# Side-chain replacements in a minibinder against a Filomicrobium protein

The target was the signal peptide protein from Filomicrobium.

Target sequence: MINSTMTLGSSALRRGAFAVALVAGLAFSGSTFADDLSSMIKAGNSKWDAAFNSGDAAAVAKLYAEDAQVLPPGQSPVNGAEGIEKFFAGVIGAGYTDHKIETLKVTESGNLRVQTGRWQAMGPADEGGKRKAAEGSIVTVHEKQNDGTWKMQVHIFN

Starting binder: SSDFEDDDDLIDYAIEVFLRAYRKAQATDDPEERRRIIQDQIQLLQLIILLQDADDPEKRAEYRRRLEAKVERMEA

A model of the two together, with the target as the first chain:
């Protein structure tokens, strides 16, 4: 077996049909490891939600890697922890509250974790004092840091 | 094509493709090539989100086709 520099186009998985079908069917086996991963991701979601809901954009930004990206719907990417702090300060300042992330699925591969999920929040009050619920889909990619902690590296939502 | 039984299977595979591309970008020294790989990954995630949210059958079928084409091209 030659090292990890083999051609990437087809060698890690067979043609997609067989690999995807087998992985999907087998990967859903009940595993204590999978339950622990889901719990760790949900704890991270709660930490993110708490930071946002306390109105602390700096605390939110600390949950991201220094070179992380946030991709909001219909906007240019937000790059880096400083830009991310500014972005979420704006969202908080606009009056968004009661943020909650719900996990649909988590995939772990070595030092990476990918979550697909849903988010919800209450939007700002209009002139009549009414607030509208907001919601959408979310994907987050977390990367393990050299000190063993996990930071969000990519955060895309609609 | 019809290699995937449903949208969840395609999304699962697309996440595996994303993870491989992410590691490839980390291992790529050329900044311009790394940027191109990163753009591919972001487009892939955008298609995953679009498919996950589509409630119109025609849009869902279109996003599914685009995601299938994107993963095939990235794996080529």
């Amino acid at each position: 077996m030659i090292n990890s520099t083999m051609t990437l186009g087809s060698s890690a998985l067979r043609r997609g049909a067989f690999a995807v079908a087998l992985v999907a069917g087998l990967a859903f086996s009940g595993s204590t490891f999978a339950d622990d991963l889901s719990s760790m991701i949900k704890a991270g979601n709660s930490k993110w939600d708490a930071a946002f809901n306390s109105g602390d954009a700096a605390a939110v930004a600390k949950l991201y890697a220094e070179d992380a990206q946030v991709l909001p719907p219909g906007q240019s990417p937000v790059n880096g922890a400083e830009g991310i702090e500014k972005f979420f300060a704006g969202v908080i300042g606009a009056g968004y509250t009661d943020h909650k992330i719900e996990t649909l699925k988590v995939t772990e591969s070595g030092n990476l974790r990918v979550q697909t999920g849903r988010w919800q929040a209450m939007g700002p009050a209009d002139e009549g004092g009414k607030r509208k619920a907001a919601e959408g889909s979310i994907v987050t990619v977390h990367e393990k840091q050299n000190d063993g902690t996990w930071k969000m590296q990519v955060h895309i939502f609609n | 094509s019809s290699d995937f039984e449903d949208d969840d299977d395609l999304i699962d595979y697309a996440i595996e493709v994303f993870l491989r591309a992410y590691r490839k970008a980390q291992a790529t020294d050329d900044p311009e090539e790394r940027r191109r790989i990163i753009q591919d990954q972001i487009q892939l995630l955008q298609l995953i989100i679009l498919l996950q949210d589509a409630d119109d059958p025609e849009k869902r079928a279109e996003y599914r086709r685009r995601l299938e084409a994107k993963v095939e091209r990235m794996e080529a």

All structures and binding outcomes described here were computed, not measured.

## 1. R23M, K24D, I38V

On the binder's first helix, R23 hydrogen-bonded to target S109 and N111 and lay against L112. K24 had no lasting contact, and I38, on the second helix, grazed target Q69.

Taken together, the replacements were predicted to disfavor binding, and the starting design remained the current lead. M23 kept only the L112 contact, so the lost hydrogen bonds probably contributed.

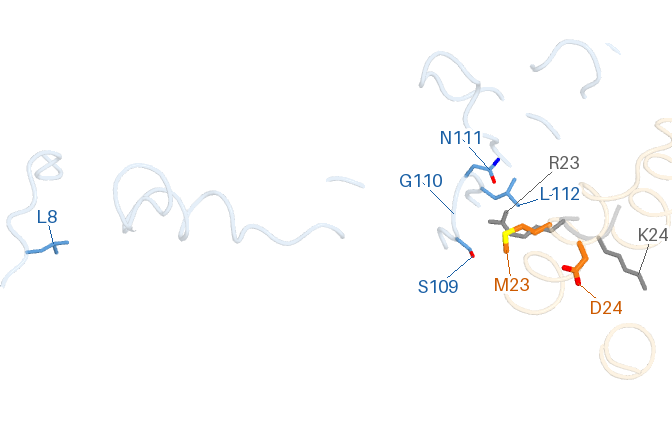
R23M and K24D near target S109, N111 and L112, with old side chains gray, new ones orange and target residues blue. Only one of the repeated predictions is pictured each time, with dashes for its possible hydrogen bonds; the text follows the consensus of the predictions, so the two can differ.

## 2. L19N, D53S, E75Q

L19 rested on target L112 and V114. D53, on the second helix, formed a salt bridge with target R118 and hydrogen bonds to S137 and N158. E75 made no steady contact.

So edited, the binder was expected to bind far less strongly and was dropped. It shifted, N19 met only target S109, and S53 kept only the N158 bond. A polar amide probably suited the hydrophobic patch poorly.

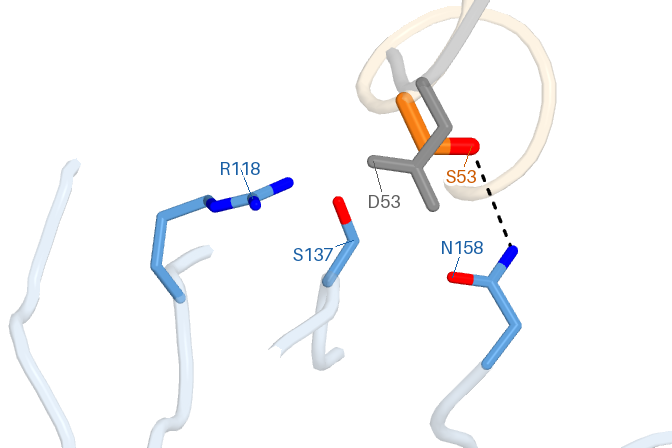
D53S with target R118, S137 and N158.

## 3. D12I, F18L, R23L, Q26H

All four lay on the first helix. D12 paired with target K105, F18 touched V141, R23 bonded to S109 and N111, and Q26 bonded to E143.

All told, predicted binding was far weaker, and the current lead stood. The mutant could not be placed reliably, leaving no contacts to explain the loss.

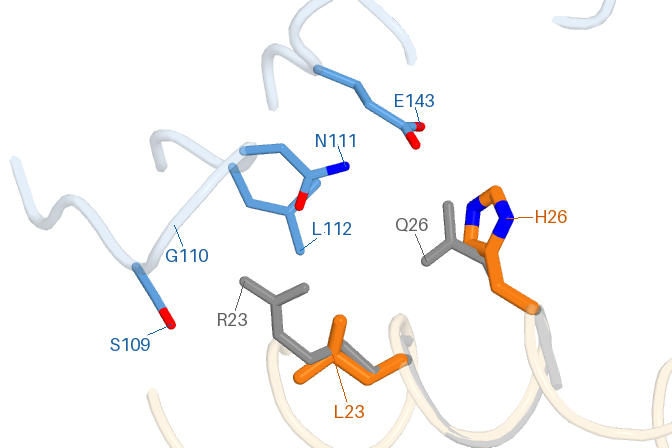
R23L and Q26H, overlaid on the earlier design's pose, near target S109, N111, L112 and E143.

## 4. D9F, Y22R, Q46E

Y22 lay against target L112, E143 and Q153, hydrogen-bonding to E143. Q46 touched target I156, while D9 had no steady partner.

With these replacements, predicted recognition deteriorated, and none was kept. R22 gained a salt bridge to target E143, and E46 moved to L71. Neighboring binder R23 lost several contacts, which may have outweighed the new charge pair.

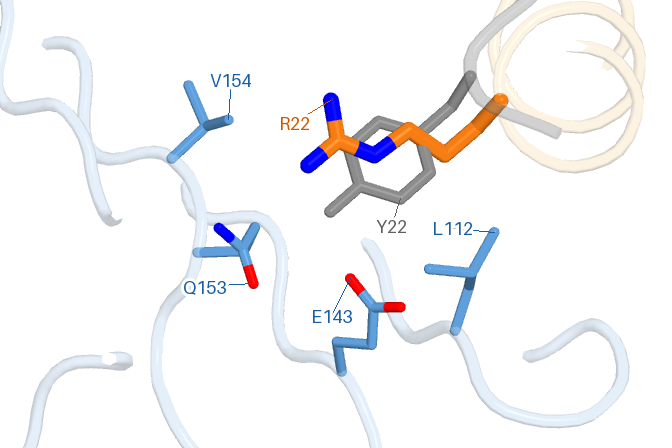
Y22R with target L112, E143 and Q153.

## 5. D9V, L45F, E75Q, A76L

Only L45, on the second helix, had a steady partner, target I156.

The calculation suggested much poorer binding, so the current lead stayed. F45 reached target V139, V141, V154 and I156, but the binder shifted and its Q46 left I156. The ring may have been too bulky despite its wider reach.

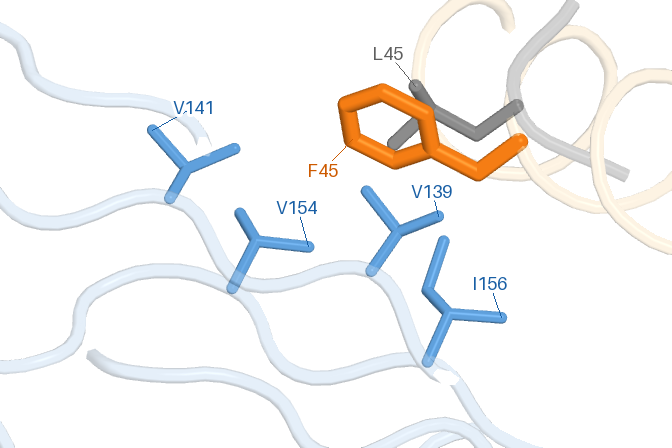
L45F among target V139, V141, V154 and I156.

## 6. Y13W, F18L, D53Q, A76G

F18 touched target V141, and D53 engaged R118, S137 and N158. Y13 and A76 lacked steady contacts.

The model indicated a greatly weakened interface, and the mutant was set aside. L18 met target V114 instead, while Q53 stayed beside S137 and N158 without the salt bridge. Neither change could be blamed separately.

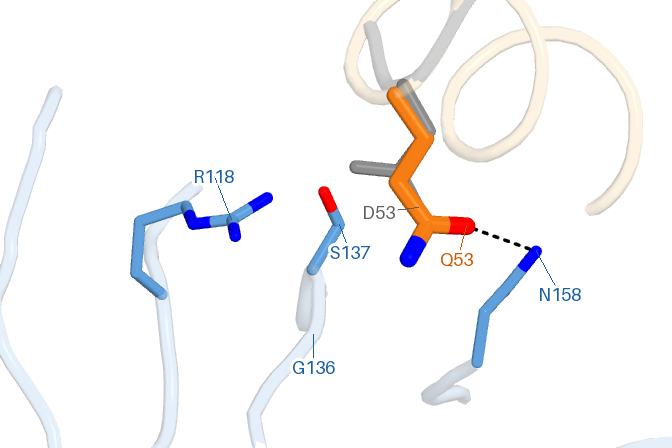
D53Q with target R118, S137 and N158.

## 7. Y13M, I42L, I49M

I49 lay across target S137, I138, V139, I156 and N158. I42 touched target L71, and Y13 had no steady partner.

As a set, the replacements were predicted to favor binding, and this mutant became the current lead. L42 retained target L71, and M49 added F157. The binder shifted, bringing L45 to target V139, I11 to K105 and Q52 into a hydrogen bond with T116. Unbranched, flexible methionine may have eased this reseating.

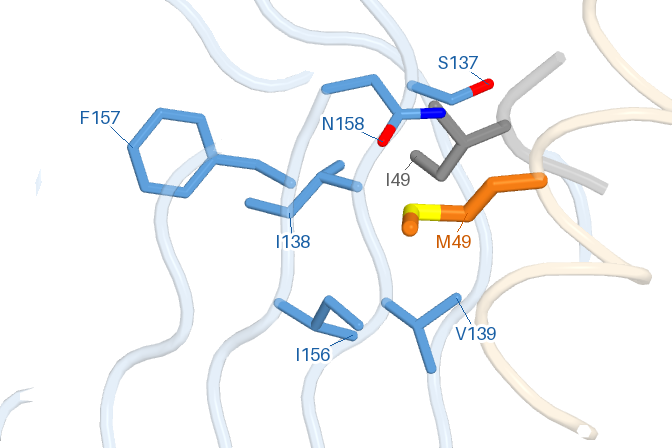
I49M with target S137, I138, V139, I156, F157 and N158.

## 8. E16L, F18N, E72L

In the current lead, F18 covered target V114 and V141, E16 brushed T107, and E72 had no steady contact.

The edited binder was expected to bind much less strongly and was discarded. N18 only skimmed the two valines, and L16 gained nothing. Lost hydrophobic cover, uncompensated by the other replacements, was a plausible cause.

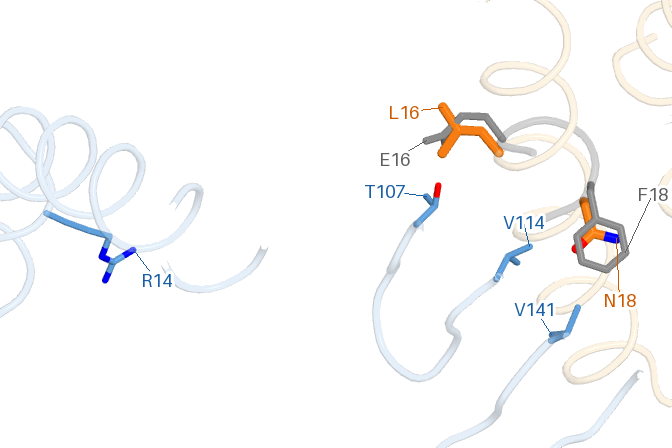
F18N and E16L near target T107, V114 and V141.

## 9. D8N, E16A, R23K

D8 formed a salt bridge with target K105, E16 grazed T107, and R23 bonded to S109 and N111.

Overall, this mutant bound far more weakly in the model, leaving the current lead unchanged. N8 lost the salt bridge and A16 the slight contact. K23 kept a bond to target S109 but lost those to its backbone and to N111. Lysine apparently preserved arginine's charge without its hydrogen-bonding reach.

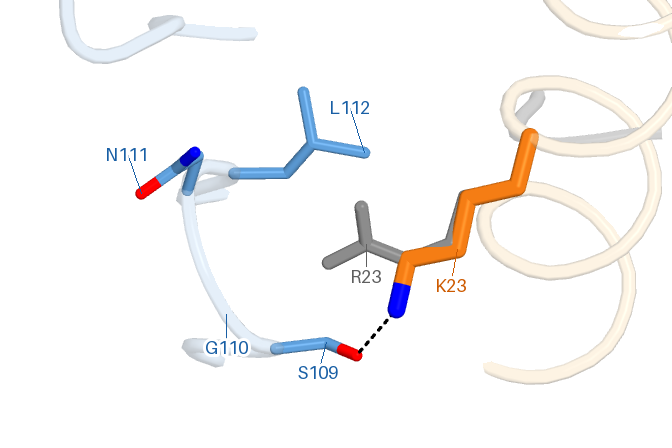
R23K with target S109, N111 and L112.

## 10. D12Y, E16L, L42H, L45M

D12 paired with target K105, and E16 brushed T107. L42 touched target L71, while L45 covered V139 and I156.

Once these replacements were made, predicted recognition fell steeply, and they were abandoned. The binder shifted: Y12 reached target T107, S109 and V114, L16 met L112, H42 moved to P77, and M45 kept only I156. The new contacts apparently could not repay the lost salt bridge and displaced helices.

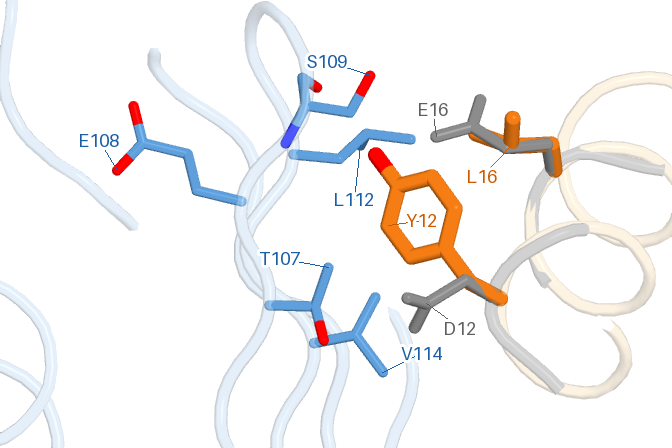
D12Y and E16L near target T107, S109, L112 and V114, with the old binder overlaid on the new pose.

## 11. I11T, L42F, V71A

I11 lay against target K105 and L42 against target L71. Binder V71, on the third helix, had no steady partner.

The calculation suggested essentially unchanged binding, and the current lead was retained. F42 added target Q69, while T11 lost K105 and binder M49 lost I138 and V139. Gains and losses may have cancelled.

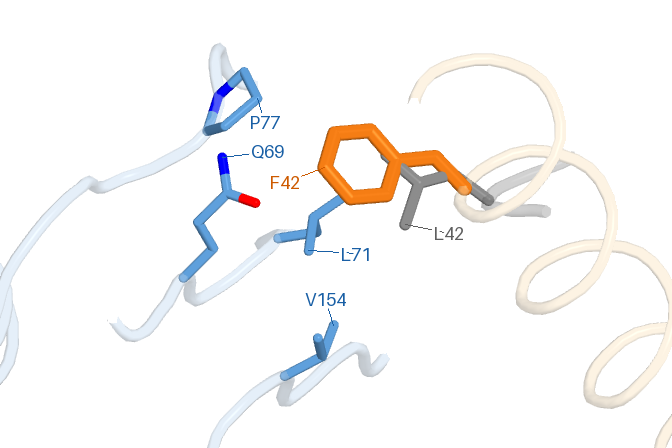
L42F with target Q69 and L71.

## 12. L19F, M49S, Q52L

L19 touched target L112 and V114. M49 spanned target S137 to V139 and I156 to N158, and Q52 hydrogen-bonded to T116 and S137.

The model indicated a stronger interface, making this mutant the current lead. F19 extended its cover to target T107, E108 and S109. S49 hydrogen-bonded to target S137 and N158, while L52 rested on T116 and bonded to R118 through its backbone. Binder R23 lost its N111 and L112 contacts. A broad ring on the hydrophobic patch and a small hydroxyl among polar residues probably both helped, though neither was tested alone.

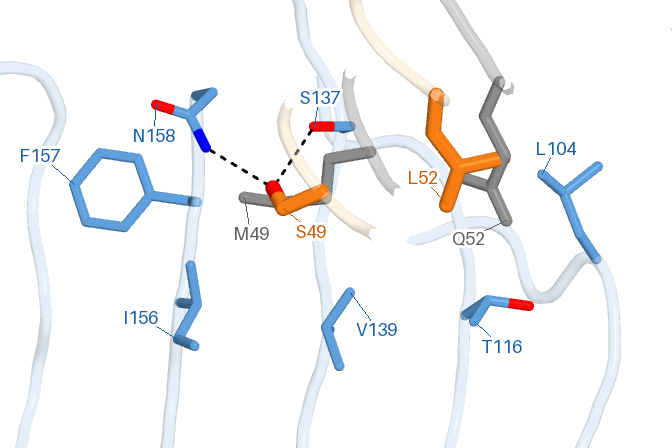
M49S and Q52L near target T116, S137 and N158.

## 13. F18T, Q46L, L52M, D53T

F18 covered target L112, V114 and V141, and Q46 touched I156 and bonded to N158. L52 rested on target T116, and D53 paired with R118.

Taken together, the replacements appeared neutral for predicted binding and were not adopted. T18 lost its contacts, but L46 added target L71, M52 added G117 and S137, and T53 hydrogen-bonded to S137. These second-helix gains may have offset the missing ring and salt bridge.

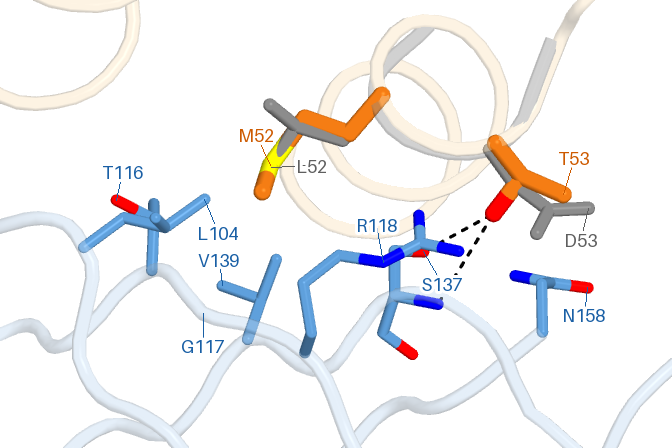
L52M and D53T near target T116, G117, R118, S137 and N158.

## 14. D12W, Q46F, L52M

D12 paired with target K105, Q46 engaged I156 and N158, and L52 touched T116.

With these changes, the binder was expected to bind far less strongly, and the current lead stood. W12 lay against target K105 and T107 without a salt bridge, and F46 lost the N158 bond. M52 made the same contacts as in the previous, neutral mutant, so the two aromatic replacements were likelier causes.

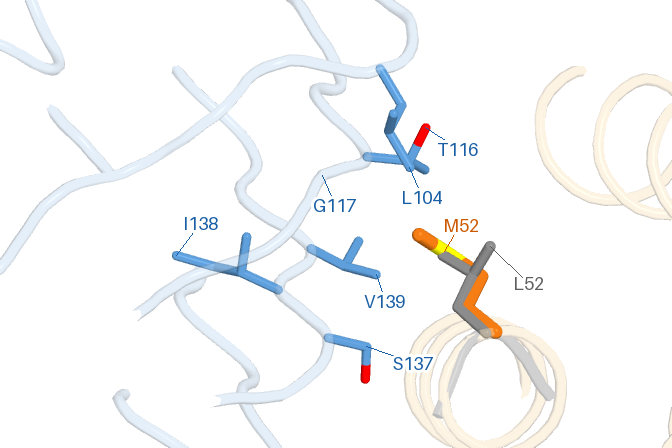
L52M with target T116, G117 and S137.

## 15. D3R, Y22H, D53Q, E62Y

Y22 touched target L112 and bonded to E143, while D53 paired with R118 and touched N158. D3 and E62 lacked steady contacts.

All told, predicted binding was stronger, and this mutant became the current lead. H22 kept only target L112, Q53 kept only N158, and R3 and Y62 found no partners. The contacts did not explain the gain. D53Q had also appeared in the much weaker sixth mutant, so the surrounding sequence evidently mattered.

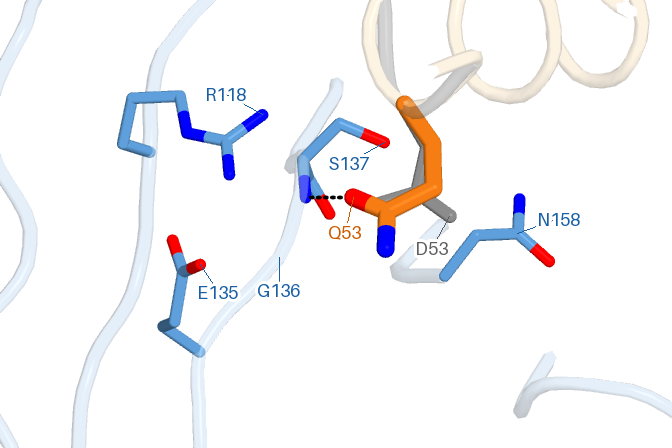
D53Q with target R118, S137 and N158.

## 16. F18L, I48L, S49T

F18 covered target V114 and V141, I48 touched V139, and S49 hydrogen-bonded to S137 and N158.

Predicted recognition deteriorated sharply, and the replacements were rejected. L18 scarcely reached the valines, while L48 kept target V139. T49 lost the side-chain hydrogen bonds, and binder Q46 lost target I156 and N158. Threonine's extra methyl may have crowded this polar site, compounding the reduced cover at position 18.

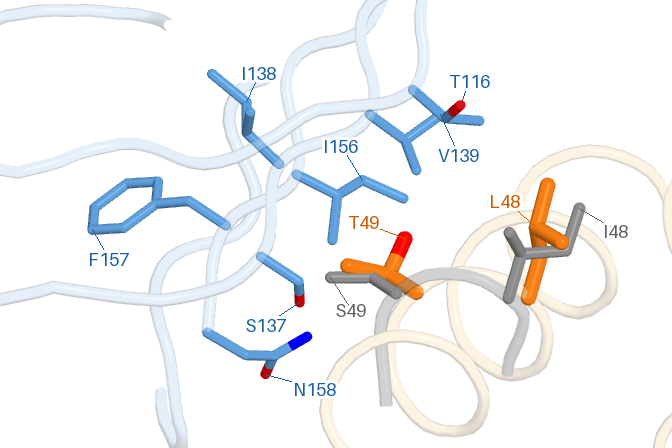
S49T and I48L near target S137, V139, I156 and N158.

## The final design

The fifteenth mutant was the best overall, with a confidently modelled interface and far better predicted binding than the start. It carried D3R, Y13M, L19F, Y22H, I42L, I49S, Q52L, D53Q and E62Y.

Final binder: SSRFEDDDDLIDMAIEVFFRAHRKAQATDDPEERRRIIQDQLQLLQLISLLLQADDPEKRAYYRRRLEAKVERMEA

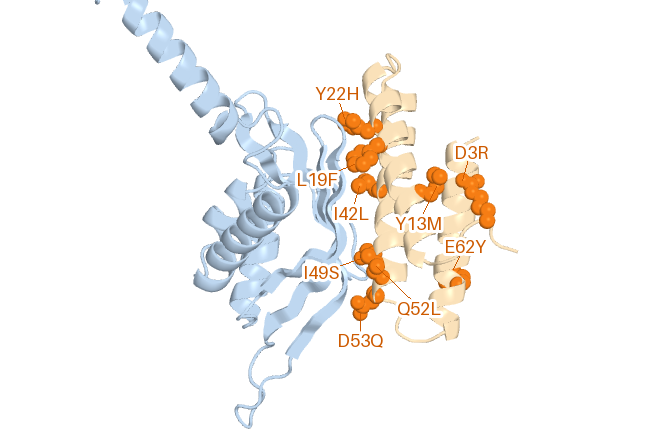
The final complex, with the target pale blue, the binder pale orange and side chains that differ from the start as orange spheres.

## What the target wants from a binder

The predictions favored two helices laid across the target's strands, although grouped replacements left individual preferences as inferences. On the first helix, they favored an acidic D12 opposite target K105, and hydrophobic I15, F18 and F19 over T107, L112, V114 and V141, with H22 beside L112.

On the second helix, they favored aliphatic L42, L45 and I48 against target V154, I156 and V139, and L52 against T116. Target S137 and N158 suited a small hydrogen-bonding S49, with Q46, L50 and Q53 also meeting N158. The final design needed neither the salt bridge to target R118 nor the hydrogen bond to E143.

Mutants fared worse in the predictions when they carried hydrophobic residues at binder position 12, asparagine at 19, replacements of R23, phenylalanine at 45 or 46, or threonine at 49. Shrinking F18 was tolerated only once, alongside gains elsewhere. Additional contacts alone did not improve predicted binding, particularly when existing charge pairs or hydrogen bonds were given up for them.